A minibinder for the TsaE protein of Alphaproteobacteria

The surface this binder covers has two parts: a set of strands offering rings and exposed backbone, and, beside them, a helical stretch rich in acidic side chains. It belongs to TsaE, a tRNA threonylcarbamoyladenosine biosynthesis protein from Alphaproteobacteria. Every structure and binding outcome here is a computational estimate, and none has been measured.

The target sequence, possibly a single domain: METWGASELAGEAETAAAARRLAPLLRPGDCLLLSGEIGAGKSTFARALIRAALGDEEAEVPSPTFTLVQPYAAPVAEIWHADLYRLGDPGEVAELGLWEALEDGAICLIEWPERLEGSTPVGALHLHLQAGEHAHRLALSGPQAWRDRLEAAFDPV

The starting binder, 88 residues long: GVEELRRRLAEFSDEEVLRIFKSEMEQWLAGGDPFMKRLASPVEALKQMKSAEEILRRAEAYPEEEGREFFLRYLRRVVRRLARRRAQ

Structure prediction before any mutation:
Amino acid sequence: METWGASELAGEAETAAAARRLAPLLRPGDCLLLSGEIGAGKSTFARALIRAALGDEEAEVPSPTFTLVQPYAAPVAEIWHADLYRLGDPGEVAELGLWEALEDGAICLIEWPERLEGSTPVGALHLHLQAGEHAHRLALSGPQAWRDRLEAAFDPV
Amino acid sequence: GVEELRRRLAEFSDEEVLRIFKSEMEQWLAGGDPFMKRLASPVEALKQMKSAEEILRRAEAYPEEEGREFFLRYLRRVVRRLARRRAQ
Repeated sequence: METWGASELAGEAETAAAARRLAPLLRPGDCLLLSGEIGAGKSTFARALIRAALGDEEAEVPSPTFTLVQPYAAPVAEIWHADLYRLGDPGEVAELGLWEALEDGAICLIEWPERLEGSTPVGALHLHLQAGEHAHRLALSGPQAWRDRLEAAFDPV
Repeated sequence: GVEELRRRLAEFSDEEVLRIFKSEMEQWLAGGDPFMKRLASPVEALKQMKSAEEILRRAEAYPEEEGREFFLRYLRRVVRRLARRRAQ
């Protein structure tokens, strides 16, 4: 999957700002795969995205580290935040309700998508957060439709 | 419609339906979104019901449209989940 978009993130505020730029572009049925090592800013990004989509910067957005999923009712659609770090095997996802929600037009935001071992929805946006010496970097890849939708929000590579 | 949903819910035991519905409602309540804060009281009431039919009747009669649609959508989702498990 070729990277076609990127953003330099000098700190936590910039990570949150990138998420806020993406939030108004979300549509029912979108799937976002958020990868990166621990400490790369995945939870900061996810929290900011969900708060922006809810229109409530004070919303509690706890990491679903033990429950694996946490749904929210945003005006655009249900948003299902998944953190699959503790997923035992990919088949366990079927019991979480995530795919049924996506089928109904929910937006899925999935941290640690590697735990799906390639069983990801067709058409997903891939967001990779990488920690660097001076700043974090957000890298974007995915189908052309996502690239076209996001050109106003992120610089091309 | 609602009558089709009632028929489909009857294909499964109350224990099966209630277990999934209550677990999913607890997950929704754990989040901090304003919609679920507004629905917390009716959700807690629905979690106390003893049968799928009671939940459906209370959901169908819920006066606020967004809440009613949410509860009915979730009952349909529960049915789809149970049907998928049966096919395994």

At the outset, the binder's second helix and following loop lie against the target's strands, while arginines on its fifth helix face the acids. A script chooses the changes, all in the binder, and we compare each mutant with the parent, the best design up to that point.

1. We begin with p.Glu24Asn, p.Gly31Lys and p.Pro34Leu, and predicted affinity is far lower. The original residues only graze the target: Glu24 near its Trp80, Gly31 near its Gln70 and Tyr72, and Pro34 near its Asp56. The mutant cannot be placed reliably. Replacing glycine and proline may disturb the binder's local backbone, but we cannot single out a cause.

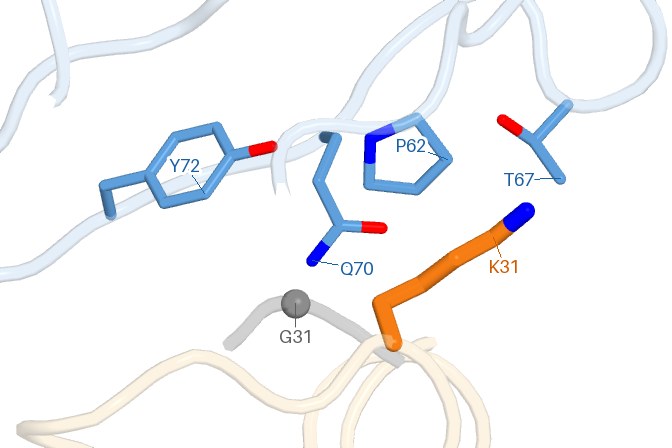
The p.Gly31Lys change, with the old residue in gray, the new in orange, and target Pro62, Thr67, Gln70 and Tyr72 in blue. In every panel, a dashed line is a polar contact in that particular model; the description keeps to bonds found in a majority of the models.

2. Combining p.Gly31Phe with p.Arg80Leu gives a mutant that scores far below the parent. Its binding position is uncertain. Leucine cannot make the salt bridges that binder Arg80 forms with target Glu103 and Asp104, and a ring may not fit in the glycine's place. Either could account for the loss.

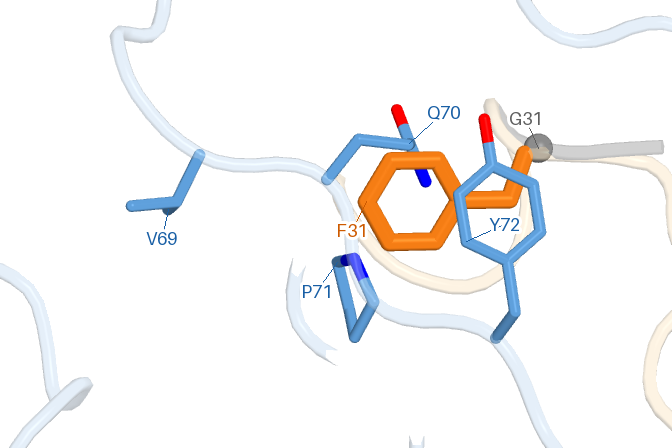
The p.Gly31Phe change, overlaid on the parent's pose, near target Val69, Gln70, Pro71 and Tyr72.

3. With p.Trp28Phe alone, the binder is predicted to bind more tightly. Tryptophan rests against target Pro71, Tyr72, Ala73 and Glu78; phenylalanine gives up Ala73 and reaches the target's Trp80. Binder Gln27 also gains contact with target Pro71, and binder Met36 with Ala73. The smaller ring seems to settle better into this patch, and the mutant becomes the parent.

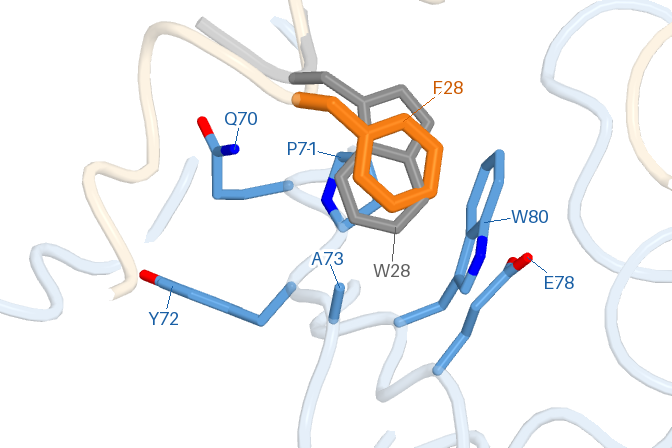
The p.Trp28Phe change among target Pro71, Tyr72, Ala73, Glu78 and Trp80.

4. Next come p.Glu24Gln, p.Gln27Leu and p.Arg84Tyr, for which predicted affinity is much lower. Gln24 remains marginal, and Leu27 adds contact with target Thr67. Tyr84, however, exchanges salt bridges to target Glu100 and Glu103 for contact with Ala94. Binder Phe28 slips from target Trp80 toward Ala73, while binder Tyr74 gains a hydrogen bond to Glu78. The missing charge is a plausible cause, though it is not tested alone.

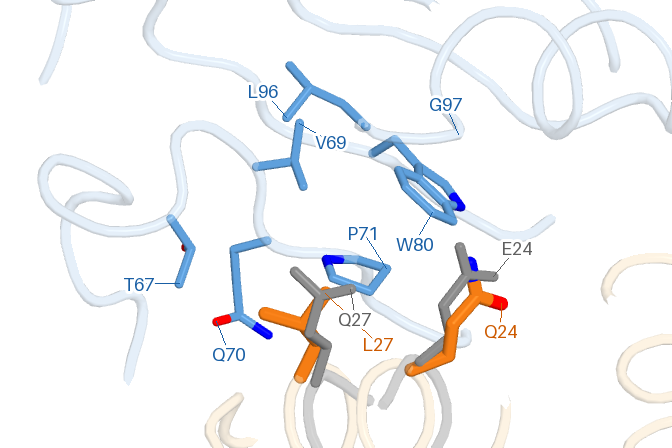
The p.Gln27Leu and p.Glu24Gln changes, with target Thr67, Gln70, Pro71 and Trp80.

5. The mutant carrying p.Arg19Gly, p.Glu24Asp and p.Gln27Leu scores above the parent. Position 19 has no lasting target contact before or after, and position 24 loses its faint ones. Leu27 keeps the backbone hydrogen bond to target Gln70 and lies against Thr67 as well as Pro71, surfaces that should suit a nonpolar side chain. Binder Arg81 gains target Gly97, while binder Met36 leaves Ala73. Leucine may help, but it also appears in the previous mutant, so its company matters. We carry all three changes forward.

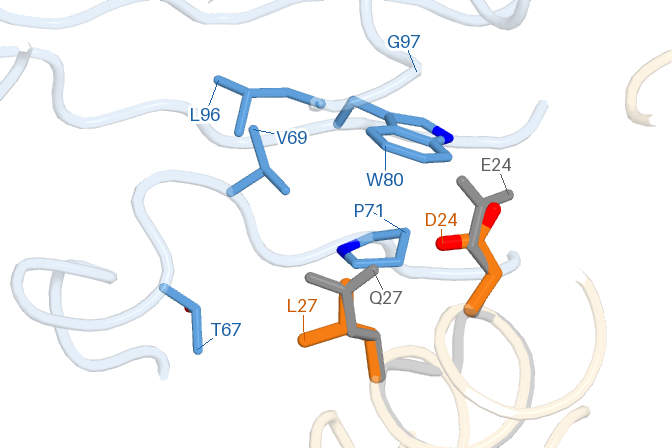
The p.Gln27Leu and p.Glu24Asp changes, with target Thr67, Val69, Pro71 and Trp80.

6. After p.Arg73Tyr and p.Arg84His, the binder is predicted to bind far more weakly. The parent's Arg73 pairs with target Glu78, and its Arg84 with Glu100 and Glu103. Tyrosine is neutral and histidine mostly so, which suggests lost charge pairing, although no dependable complex emerges to show it.

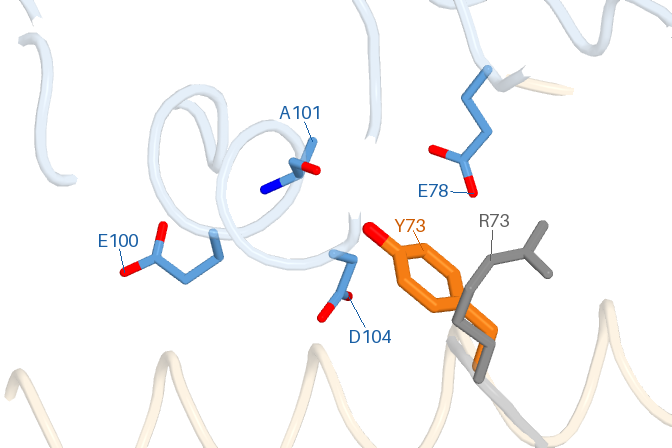
The p.Arg73Tyr change, superposed on the parent's pose, with target Glu78, Glu100, Ala101 and Asp104.

7. For p.Phe70Gln, predicted affinity is far lower. Binder Phe70 only brushes target Glu78, yet the mutant docks differently, with its new glutamine against target Phe66. That faint original contact does not explain the result. Perhaps the ring helps hold the binder's own helices in place.

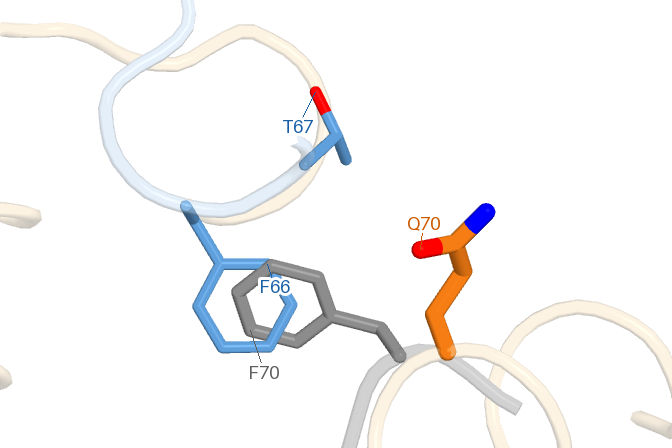
The p.Phe70Gln change, with the parent overlaid on the new pose, beside target Phe66 and Thr67.

8. Making p.Arg73Lys leaves predicted affinity about the same. Lysine preserves the salt bridge to target Glu78, so a positive charge here appears to matter more than which group supplies it. The parent keeps its arginine.

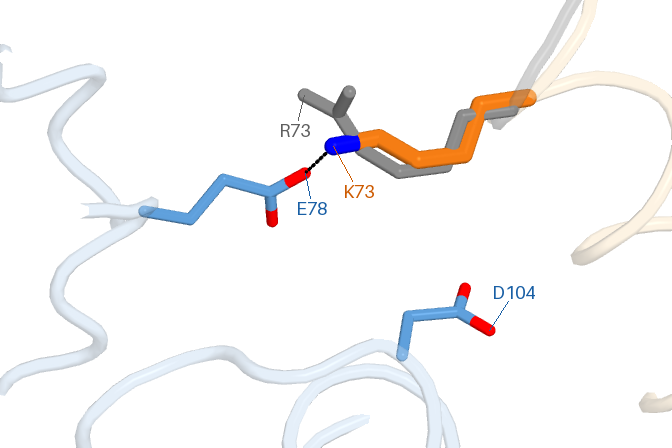
The p.Arg73Lys change beside target Glu78 and Asp104.

9. The pair p.Asp33Met and p.Arg80Asn scores far below the parent. Binder Asp33, in the loop, nestles against target Leu54, Tyr72 and Ala73 and hydrogen-bonds to the Ala73 backbone, a role methionine is poorly suited to. Asparagine also removes the charge facing target Glu103 and Asp104. With no trustworthy placement for the mutant, both changes remain suspects.

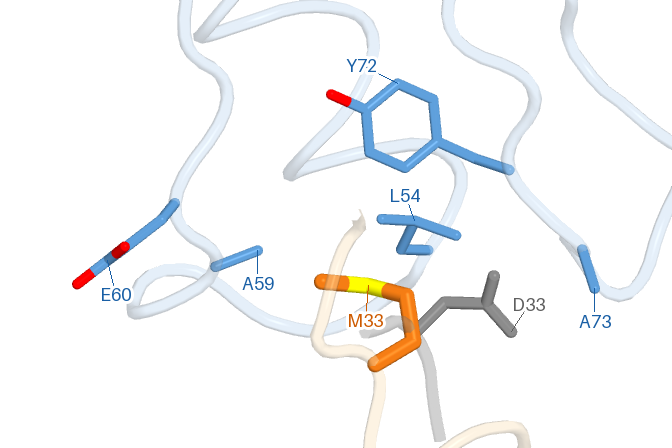
The p.Asp33Met change, with target Leu54, Glu60, Tyr72 and Ala73.

10. Together, p.Arg73Tyr, p.Arg80Ser and p.Arg81Tyr give a binder predicted to bind much more weakly. Besides the salt bridges from positions 73 and 80, the parent has hydrogen bonds from Arg80 to the backbone of target Glu100, and from Arg81 to that of Glu95. Removing so much positive charge probably weakens attraction to the acidic face, and the docking is left unresolved.

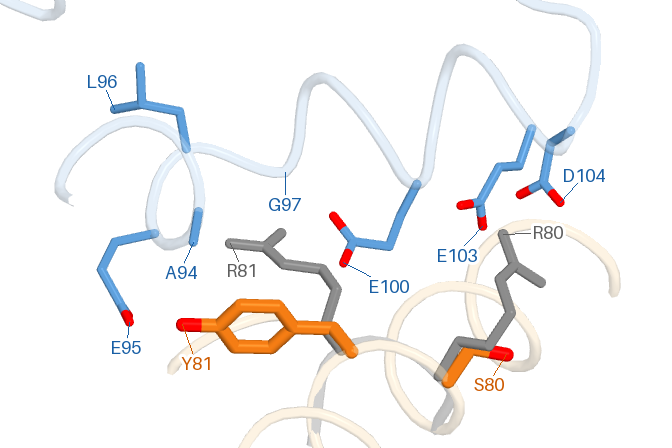
The p.Arg81Tyr and p.Arg80Ser changes, placed on the parent's pose, with target Glu95, Gly97, Glu100, Glu103 and Asp104.

11. With p.Phe28Ile, predicted affinity is much lower. Phenylalanine fits against target Pro71, Tyr72, Glu78 and Trp80, whereas isoleucine just skims Gln70 and Pro71. Being hydrophobic is apparently not enough: this patch seems to need the breadth of a flat ring.

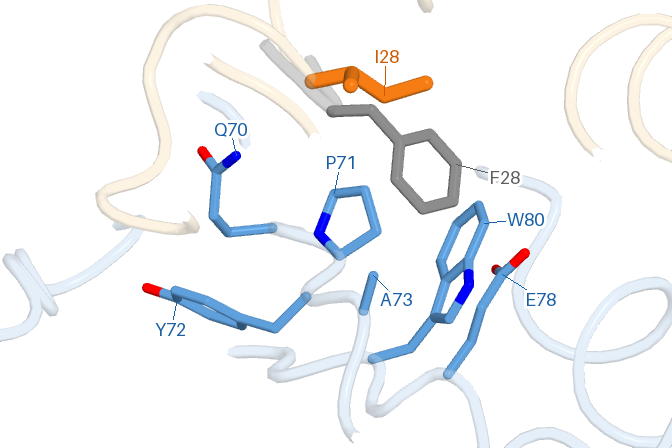
The p.Phe28Ile change, with target Gln70, Pro71, Tyr72, Glu78 and Trp80.

12. One position back, p.Leu27Phe scores far below the parent. Leucine lies against target Thr67 and Pro71, next to the backbone hydrogen bond with Gln70. A rigid ring may crowd that close approach, but the mutant's position is too uncertain to confirm this.

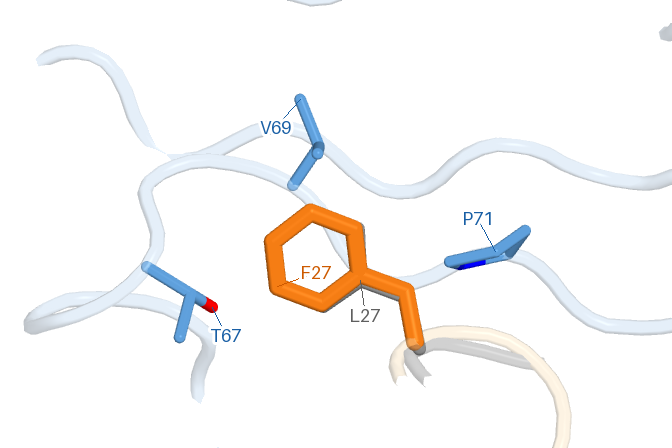
The p.Leu27Phe change near target Thr67, Val69 and Pro71.

13. When we apply p.Asp24Gln, p.Leu27Gln and p.Phe35Tyr, predicted affinity is far lower. Position 24 stays clear of the target, and Tyr35 keeps the contact with target Ala73. Gln27 retains the backbone hydrogen bond but lets go of target Thr67 and Pro71. Binder Phe28 and Asp33 lose contact with Glu78 and Ala73 respectively, although binder Tyr74 gains a hydrogen bond to Glu78. Looser packing along the strands may be responsible, but the changes cannot be separated.

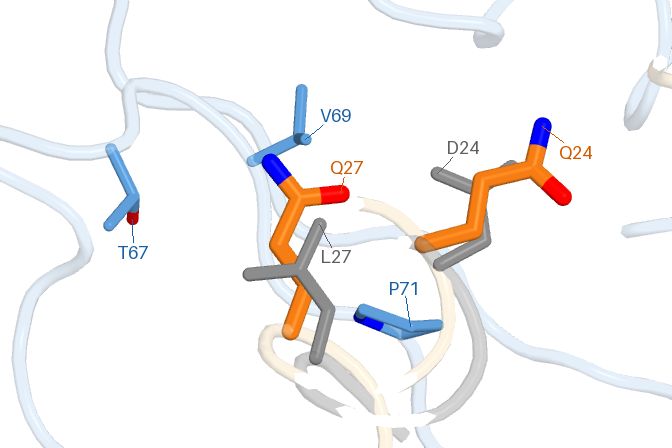
The p.Leu27Gln and p.Asp24Gln changes, with target Thr67, Val69 and Pro71.

14. A mutant with p.Pro42Ala and p.Tyr74Asn is predicted to bind more tightly. Neither original residue holds a steady target contact, nor does Ala42, but Asn74 hydrogen-bonds to target Glu78. That bond may contribute, yet Tyr74 makes one too in mutants 4 and 13, so it guarantees nothing. Alanine might also steady the binder's third helix. Both changes pass into the new parent.

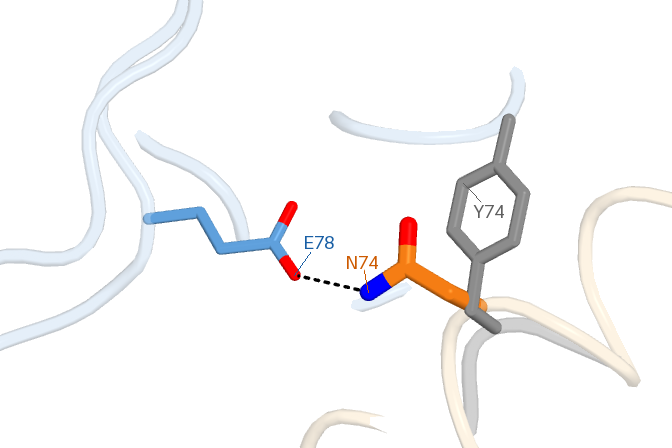
The p.Tyr74Asn change beside target Glu78.

15. With p.Asn74Gln, p.Arg77Ile and p.Arg80Lys, the mutant scores far below the parent, and its placement is unreliable. Binder Arg77 bridges target Glu78 and Asp104 while lying against Trp80, Glu100 and Ala101; isoleucine has neither its reach nor its charge. That is a likely cause, though lengthening residue 74 or altering the charged group at 80 could also cost hydrogen bonds.

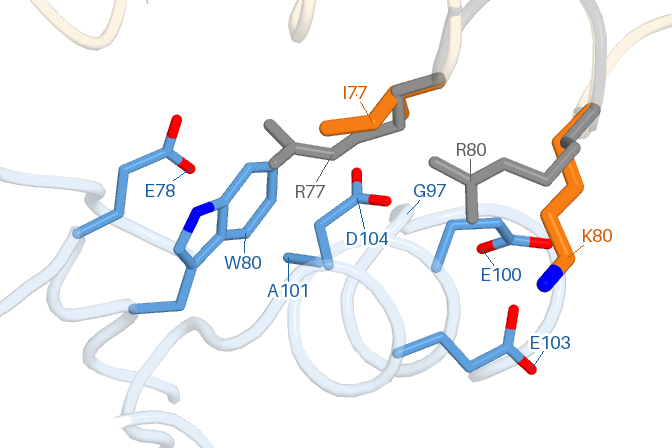
The p.Arg77Ile and p.Arg80Lys changes, overlaid on the parent's pose, with target Glu78, Trp80, Glu100, Glu103 and Asp104.

The best design overall is mutant 14, which carries p.Arg19Gly, p.Glu24Asp, p.Gln27Leu, p.Trp28Phe, p.Pro42Ala and p.Tyr74Asn. Its interface is modelled with confidence, and its predicted affinity is far higher than that of the starting binder.

Its sequence: GVEELRRRLAEFSDEEVLGIFKSDMELFLAGGDPFMKRLASAVEALKQMKSAEEILRRAEAYPEEEGREFFLRNLRRVVRRLARRRAQ

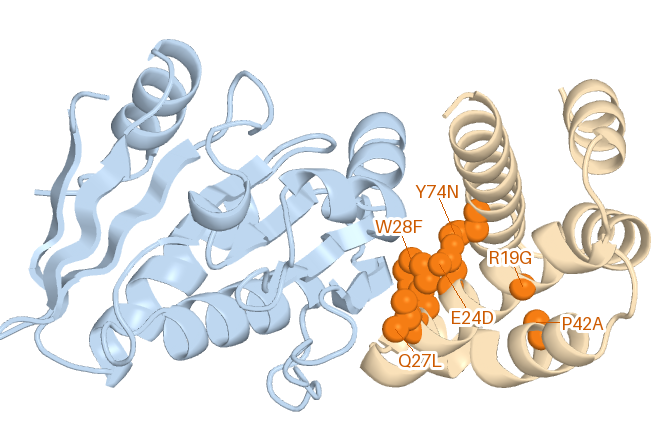
The whole final complex, with the target in pale blue, the binder in pale orange, and side chains that differ from the start as orange spheres.

So what does this target want? Along its strands, the predictions favor a close fit. Binder position 28 does best with phenylalanine, against target Pro71, Tyr72 and Trp80, ahead of tryptophan and well ahead of isoleucine. At 27 they lean toward leucine and clearly disfavor phenylalanine. The best design also keeps Asp33 bonded to the target's Ala73 backbone, with Phe35 alongside.

Across the acidic face, the predictions favor positive charge: arginine or lysine at binder position 73, and arginines at 77, 80, 81, 84 and 85, with Asn74 offering a hydrogen bond to target Glu78. Every mutant that neutralizes one of these arginines scores far lower, though always with other changes present, and Arg85 is never varied. The predictions also argue against glutamine at binder position 70 and, less directly, against large side chains at 31, even though the original residues there hardly touch the target.